The target is a Roadblock/LAMTOR2 domain-containing protein from a Bacillota bacterium.

Target sequence: MDYKVMLDGTLKKVEGVLTVSFCGVDGLGIANSTYPVLPPNLEIGDAQVATFIVHKRDSLKQIGVEGFVEDITIAGRYVVLIRMVSDDYFVSMICSQLVNIKKARYHLFLLAEQLKREIT

Starting nanobody binder, numbered sequentially along the chain: DVQLVESGGGVVQPGGSLRLSCVASGYTVSNAESGWYRQAPGKEREKVAHISRSGRTTYADSAKGRFTISRDESKNTVYLQMNSLRPEDTAAYYCRAFVPSEAGAYWGQGTLVTVSS

In silico complex, binder last:
Amino acid sequence: MDYKVMLDGTLKKVEGVLTVSFCGVDGLGIANSTYPVLPPNLEIGDAQVATFIVHKRDSLKQIGVEGFVEDITIAGRYVVLIRMVSDDYFVSMICSQLVNIKKARYHLFLLAEQLKREIT
Amino acid sequence: DVQLVESGGGVVQPGGSLRLSCVASGYTVSNAESGWYRQAPGKEREKVAHISRSGRTTYADSAKGRFTISRDESKNTVYLQMNSLRPEDTAAYYCRAFVPSEAGAYWGQGTLVTVSS
């Protein structure tokens, strides 16, 4: 299976998506796809996103909220989408602020479901 | 190179038990997604059991309560304990691993399980 091809396809489906990543919660980047020219100082931050997921999931569990599935973060000029593939893996997008969030979220969900079927 | 080698198949009577083993090389089993699949003659291959990197297990409805997937990191082996076997469990059983560091999935060659009187 060529995961890069899957991620490239997802990147192309939604205008404004800058990166798509498939990564383990341990920070191991499995595959990624990026728009050819990224804004200055924007990095693919798979390890940082993984740390965020682990800490957020642990914090929610401490207040009795389990089953973390997705996150939508709006920060400055960006929208960061996270969707769990399983407890051990996630997919993410970094998008420009003008992205159609509903469309991006939907295509990230489709990617997550496809990857879940491929890895289990 | 990643390799998976199954063993433990055989012929058993209904109600009997078998333990299948899948010895992995080229990666550490606690760093992979592992599963057991089976294929009966004329049927599609189906998932039977899965164990995640973190140790979370899931089972097909046909296996719940009878089969247990586990692993032993010291032996780098994934197991399928099959209890209360039925004739419909007759199939070739395959070990599968998704190895994230290799960005790939790998299959064993299979081991045959026959349940008959």

All structures and binding outcomes here are computed predictions, and none comes from an assay.

## Variant 1: A103F

The binder's Ala103, in CDR3, grazes the target's Tyr3 and Ile30. There is reason to expect that A103F makes binding much weaker. No reliable bound pose emerges, perhaps because a phenyl ring cannot fit where a methyl group sat. The starting design remains the current lead.

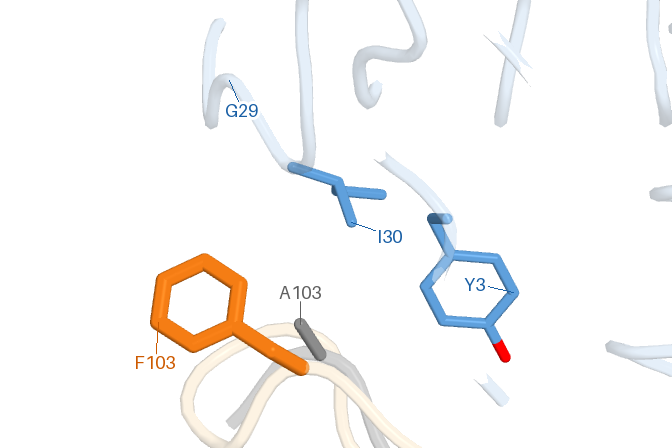
A103F beside target Tyr3, Gly29 and Ile30, with the old side chain gray, the new one orange and the target's residues blue. These views use one predicted model apiece and draw its polar contacts as dashes; the discussion ignores those that don't recur across predictions.

## Variant 2: G104A

Next along CDR3, Gly104 lightly touches target Tyr3. The prediction flags G104A as a possible affinity gain, and it becomes the current lead. Ala104 still only grazes Tyr3, while the binder's framework Lys47 gains a hydrogen bond to target Thr120. Replacing a flexible glycine may steady the loop.

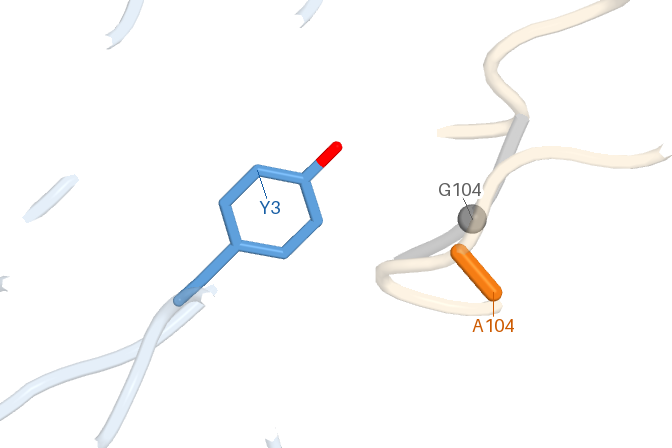
G104A beside target Tyr3.

## Variant 3: R53K/A105I

Arg53 in CDR2 forms a salt bridge with target Asp26, hydrogen-bonds to the Asp88 backbone and rests against Asp88 and Tyr89. Ala105 in CDR3 has no lasting contact. Put simply, R53K/A105I is predicted to make this binder stick more tightly, and both mutations are carried forward.

Lys53 keeps only the salt bridge, Ile105 brushes target Tyr3 and Glu118, and binder Lys47 loses its hold on target Thr120. Isoleucine may add useful nonpolar surface, but the contacts do not clearly explain the gain, and neither mutation can be credited alone.

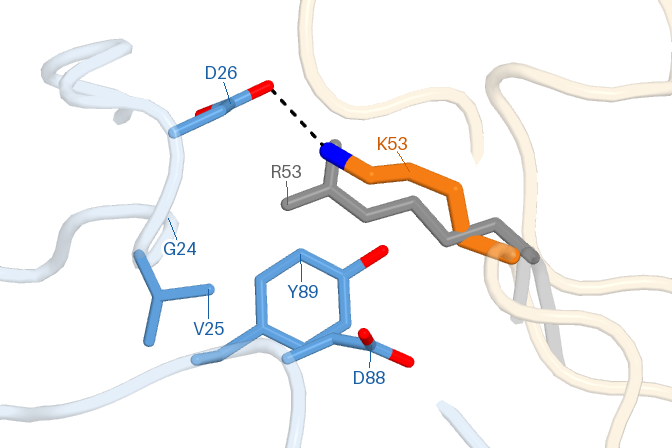
R53K near target Asp26, Asp88 and Tyr89.

## Variant 4: R56Q/R96P

Arg56 in CDR2 pairs with target Asp87, and Arg96 in CDR3 hydrogen-bonds to the backbone of target Glu118. All told, the R56Q/R96P variant is expected to bind far more weakly and is dropped. It has no dependable pose. Glutamine lacks the charge for a salt bridge and proline cannot donate a hydrogen bond, so either could be responsible.

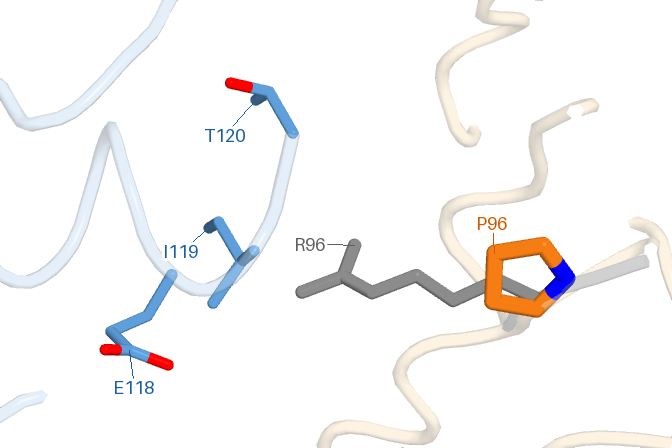
R96P laid onto the earlier design's pose, near target Glu118, Ile119 and Thr120.

## Variant 5: P100L

Pro100 in CDR3 lies against target Ile30 and Tyr89. Here P100L sharply lowers predicted binding and leaves the binder's placement uncertain. Leucine is also nonpolar, so what matters may be proline's compact ring or its restraint on the backbone.

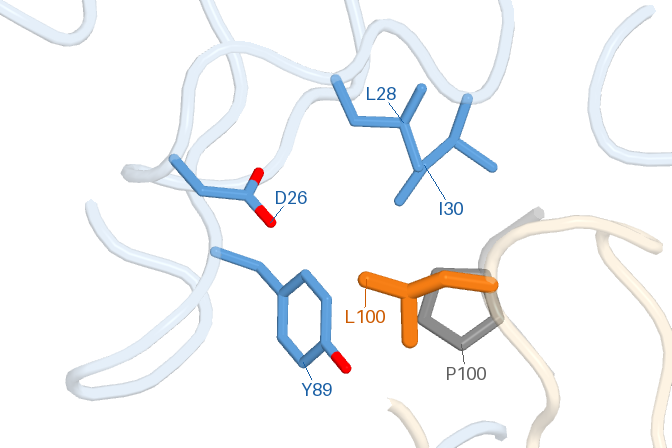
P100L near target Asp26, Leu28, Ile30 and Tyr89.

## Variant 6: S101T

Ser101 in CDR3 just reaches target Leu28. There is reason to expect that S101T makes binding neither stronger nor weaker. Threonine, with its extra methyl, sits more fully against Leu28, apparently to little effect. The current lead keeps serine.

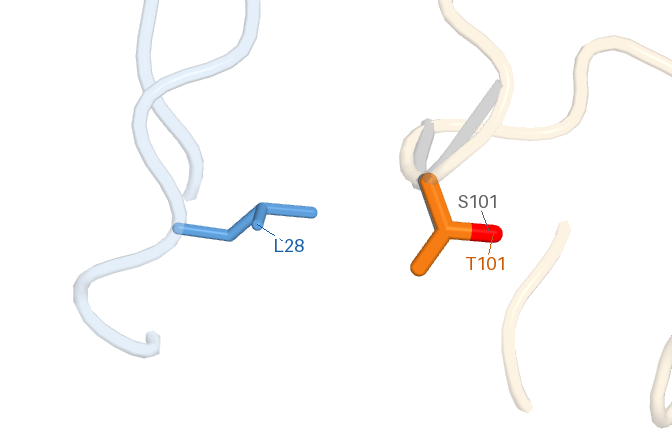
S101T beside target Leu28.

## Variant 7: F98I/A103I

Phe98 in CDR3 nestles among target Tyr3, Phe22, Ile30, Tyr89 and Ile119, while binder Ala103 skims target Met1, Tyr3 and Ile30. F98I/A103I is flagged for a large predicted affinity loss. No convincing complex is found. Branched isoleucine may fit the aromatic ring's site poorly, crowd position 103, or both.

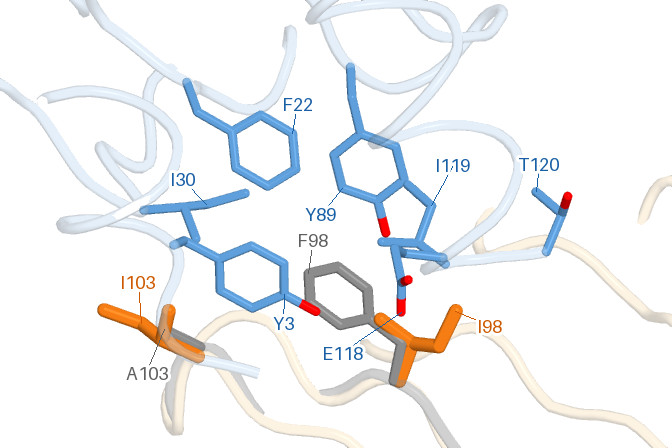
F98I/A103I laid onto the earlier design's pose, among target Tyr3, Phe22, Ile30, Tyr89 and Ile119.

## Variant 8: F98L

This mutation changes only the binder's Phe98, within that hydrophobic patch of the target. Put simply, F98L is expected to make the binder stick far less tightly. The pose is unresolved, which suggests that hydrophobicity alone cannot replace a broad, flat ring.

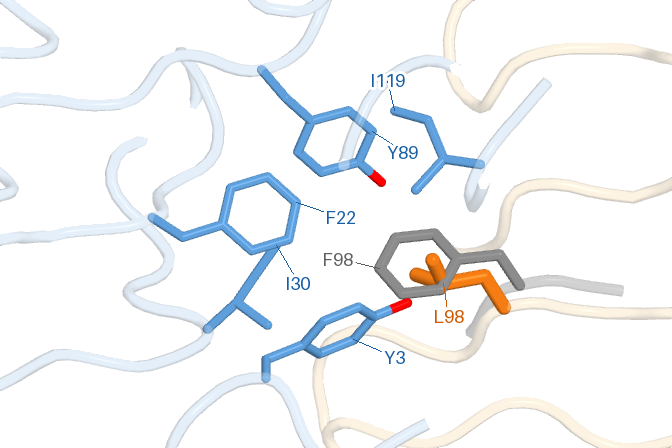
F98L among target Tyr3, Phe22, Ile30, Tyr89 and Ile119.

## Variant 9: S101Y/A103G

Binder Ser101 grazes target Leu28, and binder Ala103 grazes target Met1, Tyr3 and Ile30. All told, the S101Y/A103G variant is computed to bind much more weakly. Tyr101 still only skims Leu28, and Gly103 stays in faint contact with Tyr3 and Ile30. Such small differences explain little, though glycine may loosen the loop or tyrosine may be awkward to accommodate.

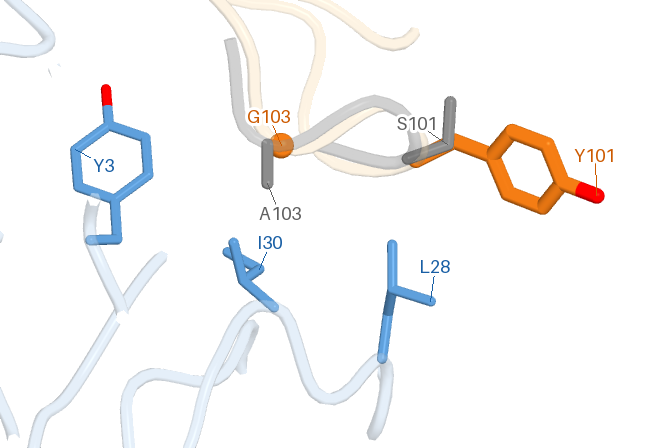
S101Y/A103G near target Tyr3, Leu28 and Ile30.

## Variant 10: R56W/I105M

Binder Arg56 makes the salt bridge to target Asp87, and binder Ile105 brushes target Tyr3 and Glu118. Here R56W/I105M greatly lowers modelled binding. Trp56 only grazes Asp87, Met105 adds a faint touch on target Ile119, and the binder's framework Tyr37 loses its hydrogen bond to the target's Thr120 backbone. The lost polar contacts are a plausible cause.

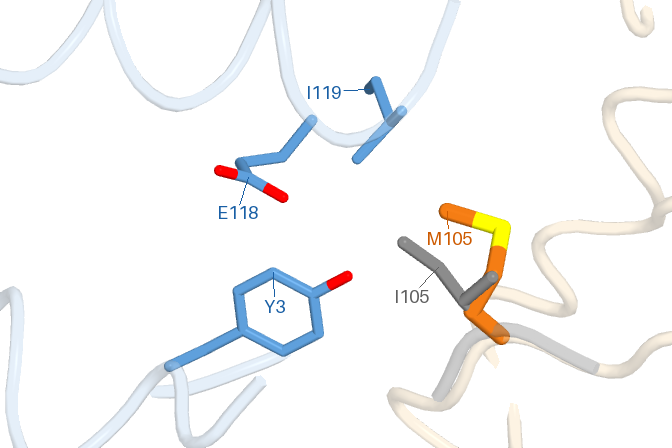
I105M near target Tyr3, Glu118 and Ile119.

## Variant 11: R56K/F98M

In the current lead, Arg56 pairs with target Asp87 and Phe98 fills the hydrophobic patch. There is reason to expect that R56K/F98M makes binding much weaker. Lys56 keeps the charge but holds no steady contact, perhaps for lack of reach. Met98 rests on target Tyr89 and Ile119 but gives up Tyr3, Phe22 and Ile30. Both losses may contribute.

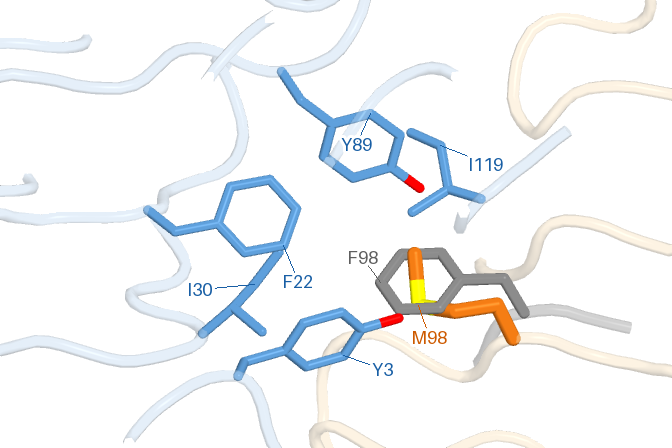
F98M among target Tyr3, Phe22, Ile30, Tyr89 and Ile119.

## Variant 12: F98G

Glycine replaces binder Phe98, whose ring contacts the target's strands at Phe22, Ile30 and Tyr89 and its helices at Tyr3 and Ile119. The prediction flags F98G for a steep affinity loss. The binder finds no trustworthy pose, probably because nothing is left to fill the patch.

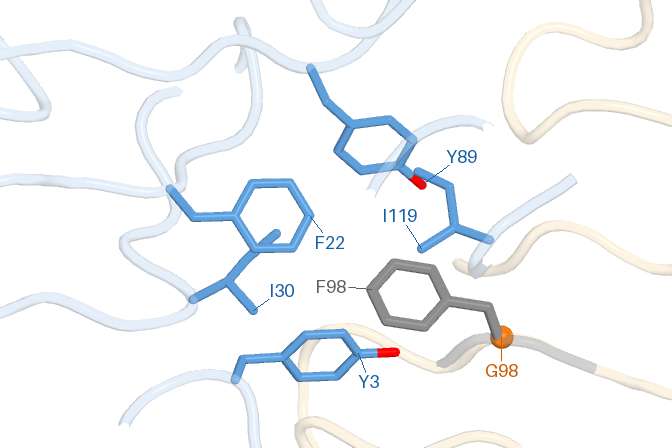
F98G laid onto the earlier design's pose, among target Tyr3, Phe22, Ile30, Tyr89 and Ile119.

## Variant 13: F98Y

Tyrosine adds a hydroxyl to the binder's Phe98 ring, amid the same aromatic and aliphatic target residues. Put simply, F98Y is predicted to make the binder stick far less tightly. Its placement is uncertain. The hydroxyl may lack room, or be buried without a hydrogen-bond partner.

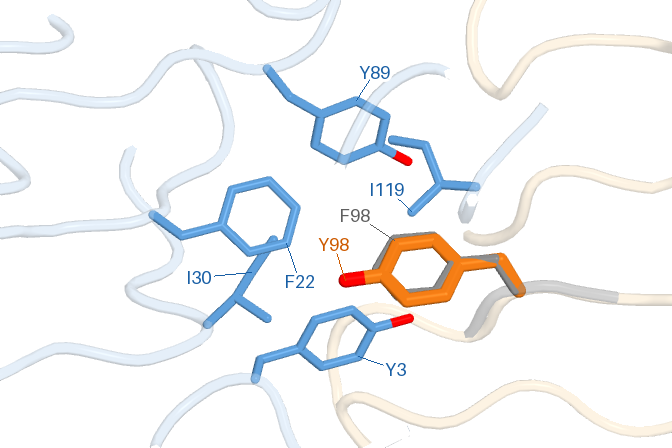
F98Y laid onto the earlier design's pose, among target Tyr3, Phe22, Ile30, Tyr89 and Ile119.

## Variant 14: S101T/E102R

In the current lead, still R53K/G104A/A105I, Ser101 grazes target Leu28 and Glu102 has no steady target contact. All told, the S101T/E102R variant is predicted to bind more strongly, and it takes over as the current lead.

Thr101 only brushes Leu28, and Arg102 finds no lasting partner. Because S101T alone made little difference, E102R is the likely source of the gain, alone or together with threonine. The contacts do not explain it, but swapping negative charge for positive may suit a site bearing several acidic residues.

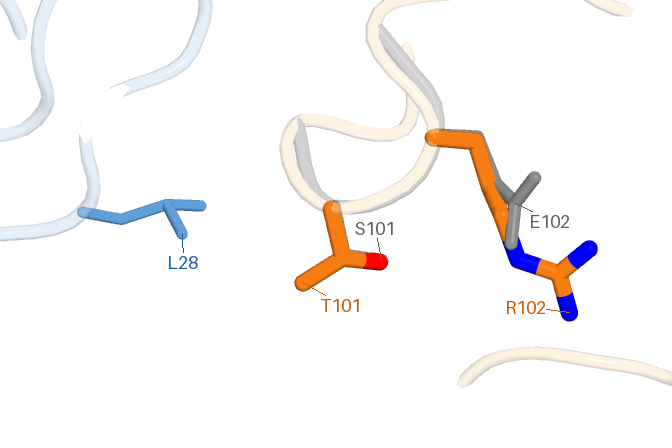
S101T/E102R near target Leu28.

## Variant 15: R96Q

Binder Arg96 donates a hydrogen bond to the backbone of target Glu118. Here R96Q lowers computed binding by a wide margin. Gln96 merely grazes Glu118. The shorter, neutral side chain probably cannot reach well enough to keep the bond.

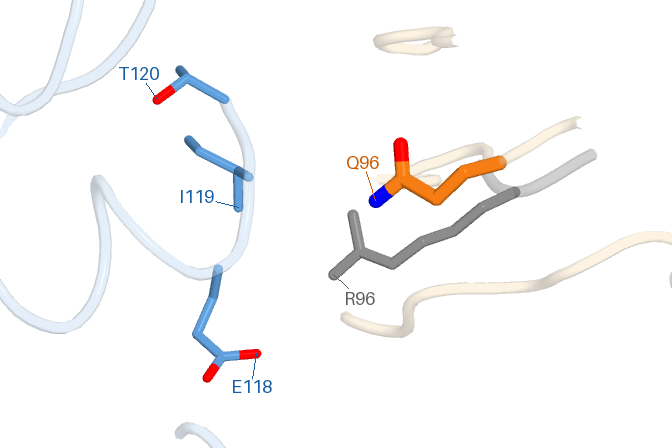
R96Q near target Glu118, Ile119 and Thr120.

## Variant 16: P100S/A103I

Binder Pro100 rests on target Ile30 and Tyr89, and in the current lead Ala103 sits against target Tyr3. There is reason to expect that P100S/A103I makes binding much weaker. No reliable pose results. Serine may sacrifice rigidity and nonpolar contact, while isoleucine may be too bulky beside Tyr3.

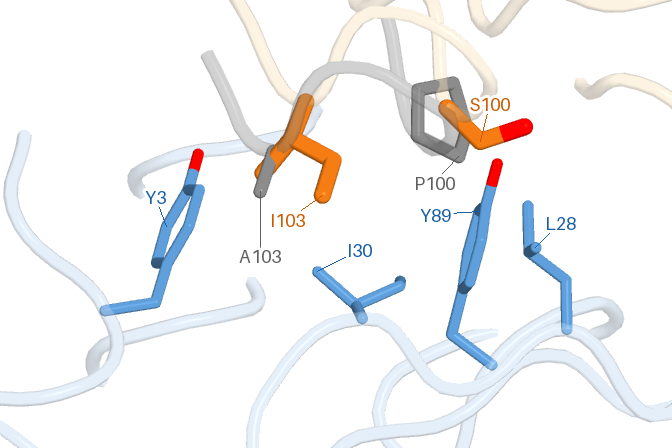
P100S/A103I near target Tyr3, Leu28, Ile30 and Tyr89.

## Variant 17: H50Y/P100L

His50 in CDR2 leans on target Thr120, and binder Pro100 on target Ile30 and Tyr89. H50Y/P100L draws a flag for a large predicted affinity loss, with no settled pose. P100L was already damaging alone in an earlier lead, so this says little about tyrosine at position 50.

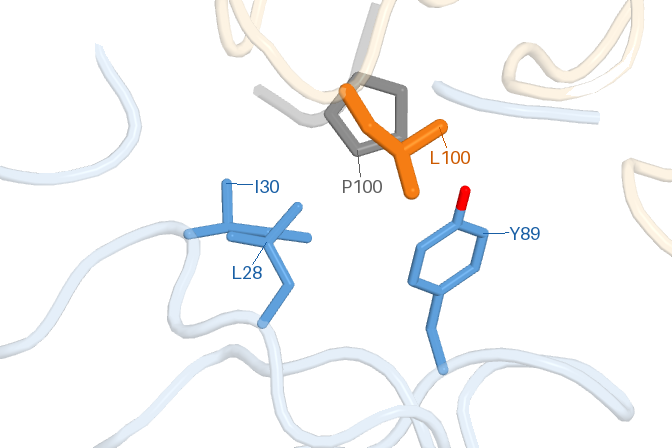
P100L near target Leu28, Ile30 and Tyr89.

## Variant 18: H50E

Glutamate replaces binder His50 where it meets Thr120, the target's last residue. Put simply, H50E is expected to make the binder stick much less tightly. The complex cannot be modelled with confidence. Losing the ring's contact, or bringing negative charge toward an acidic site, could explain this.

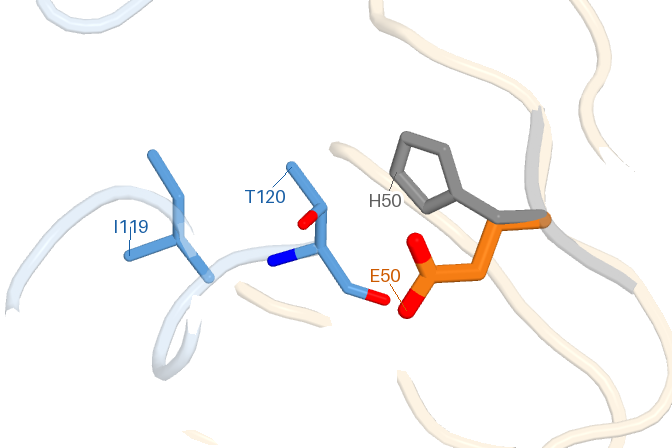
H50E laid onto the earlier design's pose, near target Ile119 and Thr120.

## Variant 19: A103G/I105L

Binder Ala103 rests against target Tyr3, and binder Ile105 skims target Tyr3 and Glu118. All told, the A103G/I105L variant is predicted to bind far more weakly. Gly103 only grazes target Tyr3 and Ile30, while Leu105 keeps isoleucine's light contacts. Both variants containing A103G fare poorly, which points to the missing methyl, though neither isolates it.

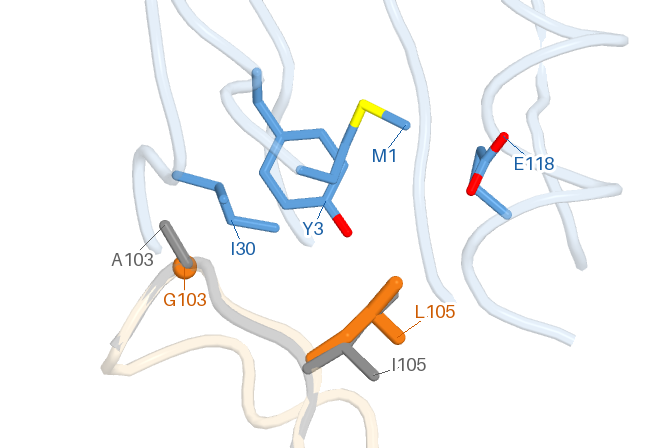
A103G/I105L near target Met1, Tyr3, Ile30 and Glu118.

## What the predictions favor

The best design is variant 14, which carries R53K/S101T/E102R/G104A/A105I. It is predicted to bind far better than the starting nanobody, and its interface is modelled with moderate confidence.

Final sequence: DVQLVESGGGVVQPGGSLRLSCVASGYTVSNAESGWYRQAPGKEREKVAHISKSGRTTYADSAKGRFTISRDESKNTVYLQMNSLRPEDTAAYYCRAFVPTRAAIYWGQGTLVTVSS

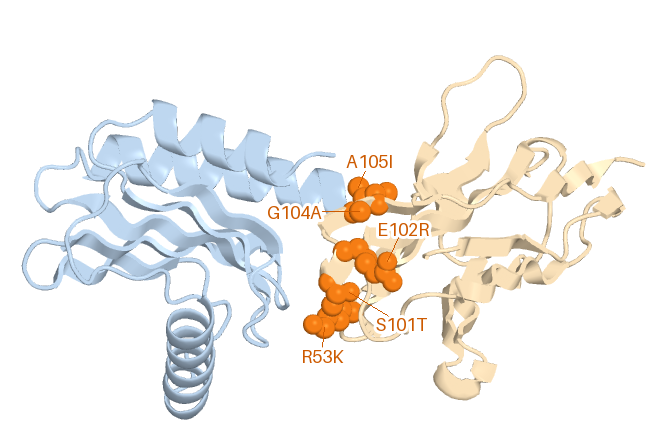
The whole final complex, with the target pale blue, the binder pale orange and the side chains that differ from the start as orange spheres.

Above all, the predictions favor phenylalanine at binder position 98, set among target Tyr3, Phe22, Ile30, Tyr89 and Ile119. Leucine, glycine and even tyrosine each fare poorly there. Nearby, they favor the binder's rigid Pro100 against target Ile30 and Tyr89, and its small Ala103 against target Tyr3.

Around this core, they favor positive and polar side chains. Binder Lys53 and Arg56 pair with target Asp26 and Asp87, and binder Arg96 reaches the backbone of target Glu118. Binder His50 rests on target Thr120. The binder's Glu33, Ser54 and Lys47 hydrogen-bond to target Tyr89, Asp88 and the Thr120 backbone respectively, although no variant tests them.

The predicted gains come from variants that preserve the core and salt bridges while altering CDR3 positions with little direct contact, giving Arg102, Ala104 and Ile105. The changes to avoid are replacing Phe98 or Pro100, enlarging or shrinking Ala103, giving up arginine at 96 and probably at 56, and placing glutamate at 50.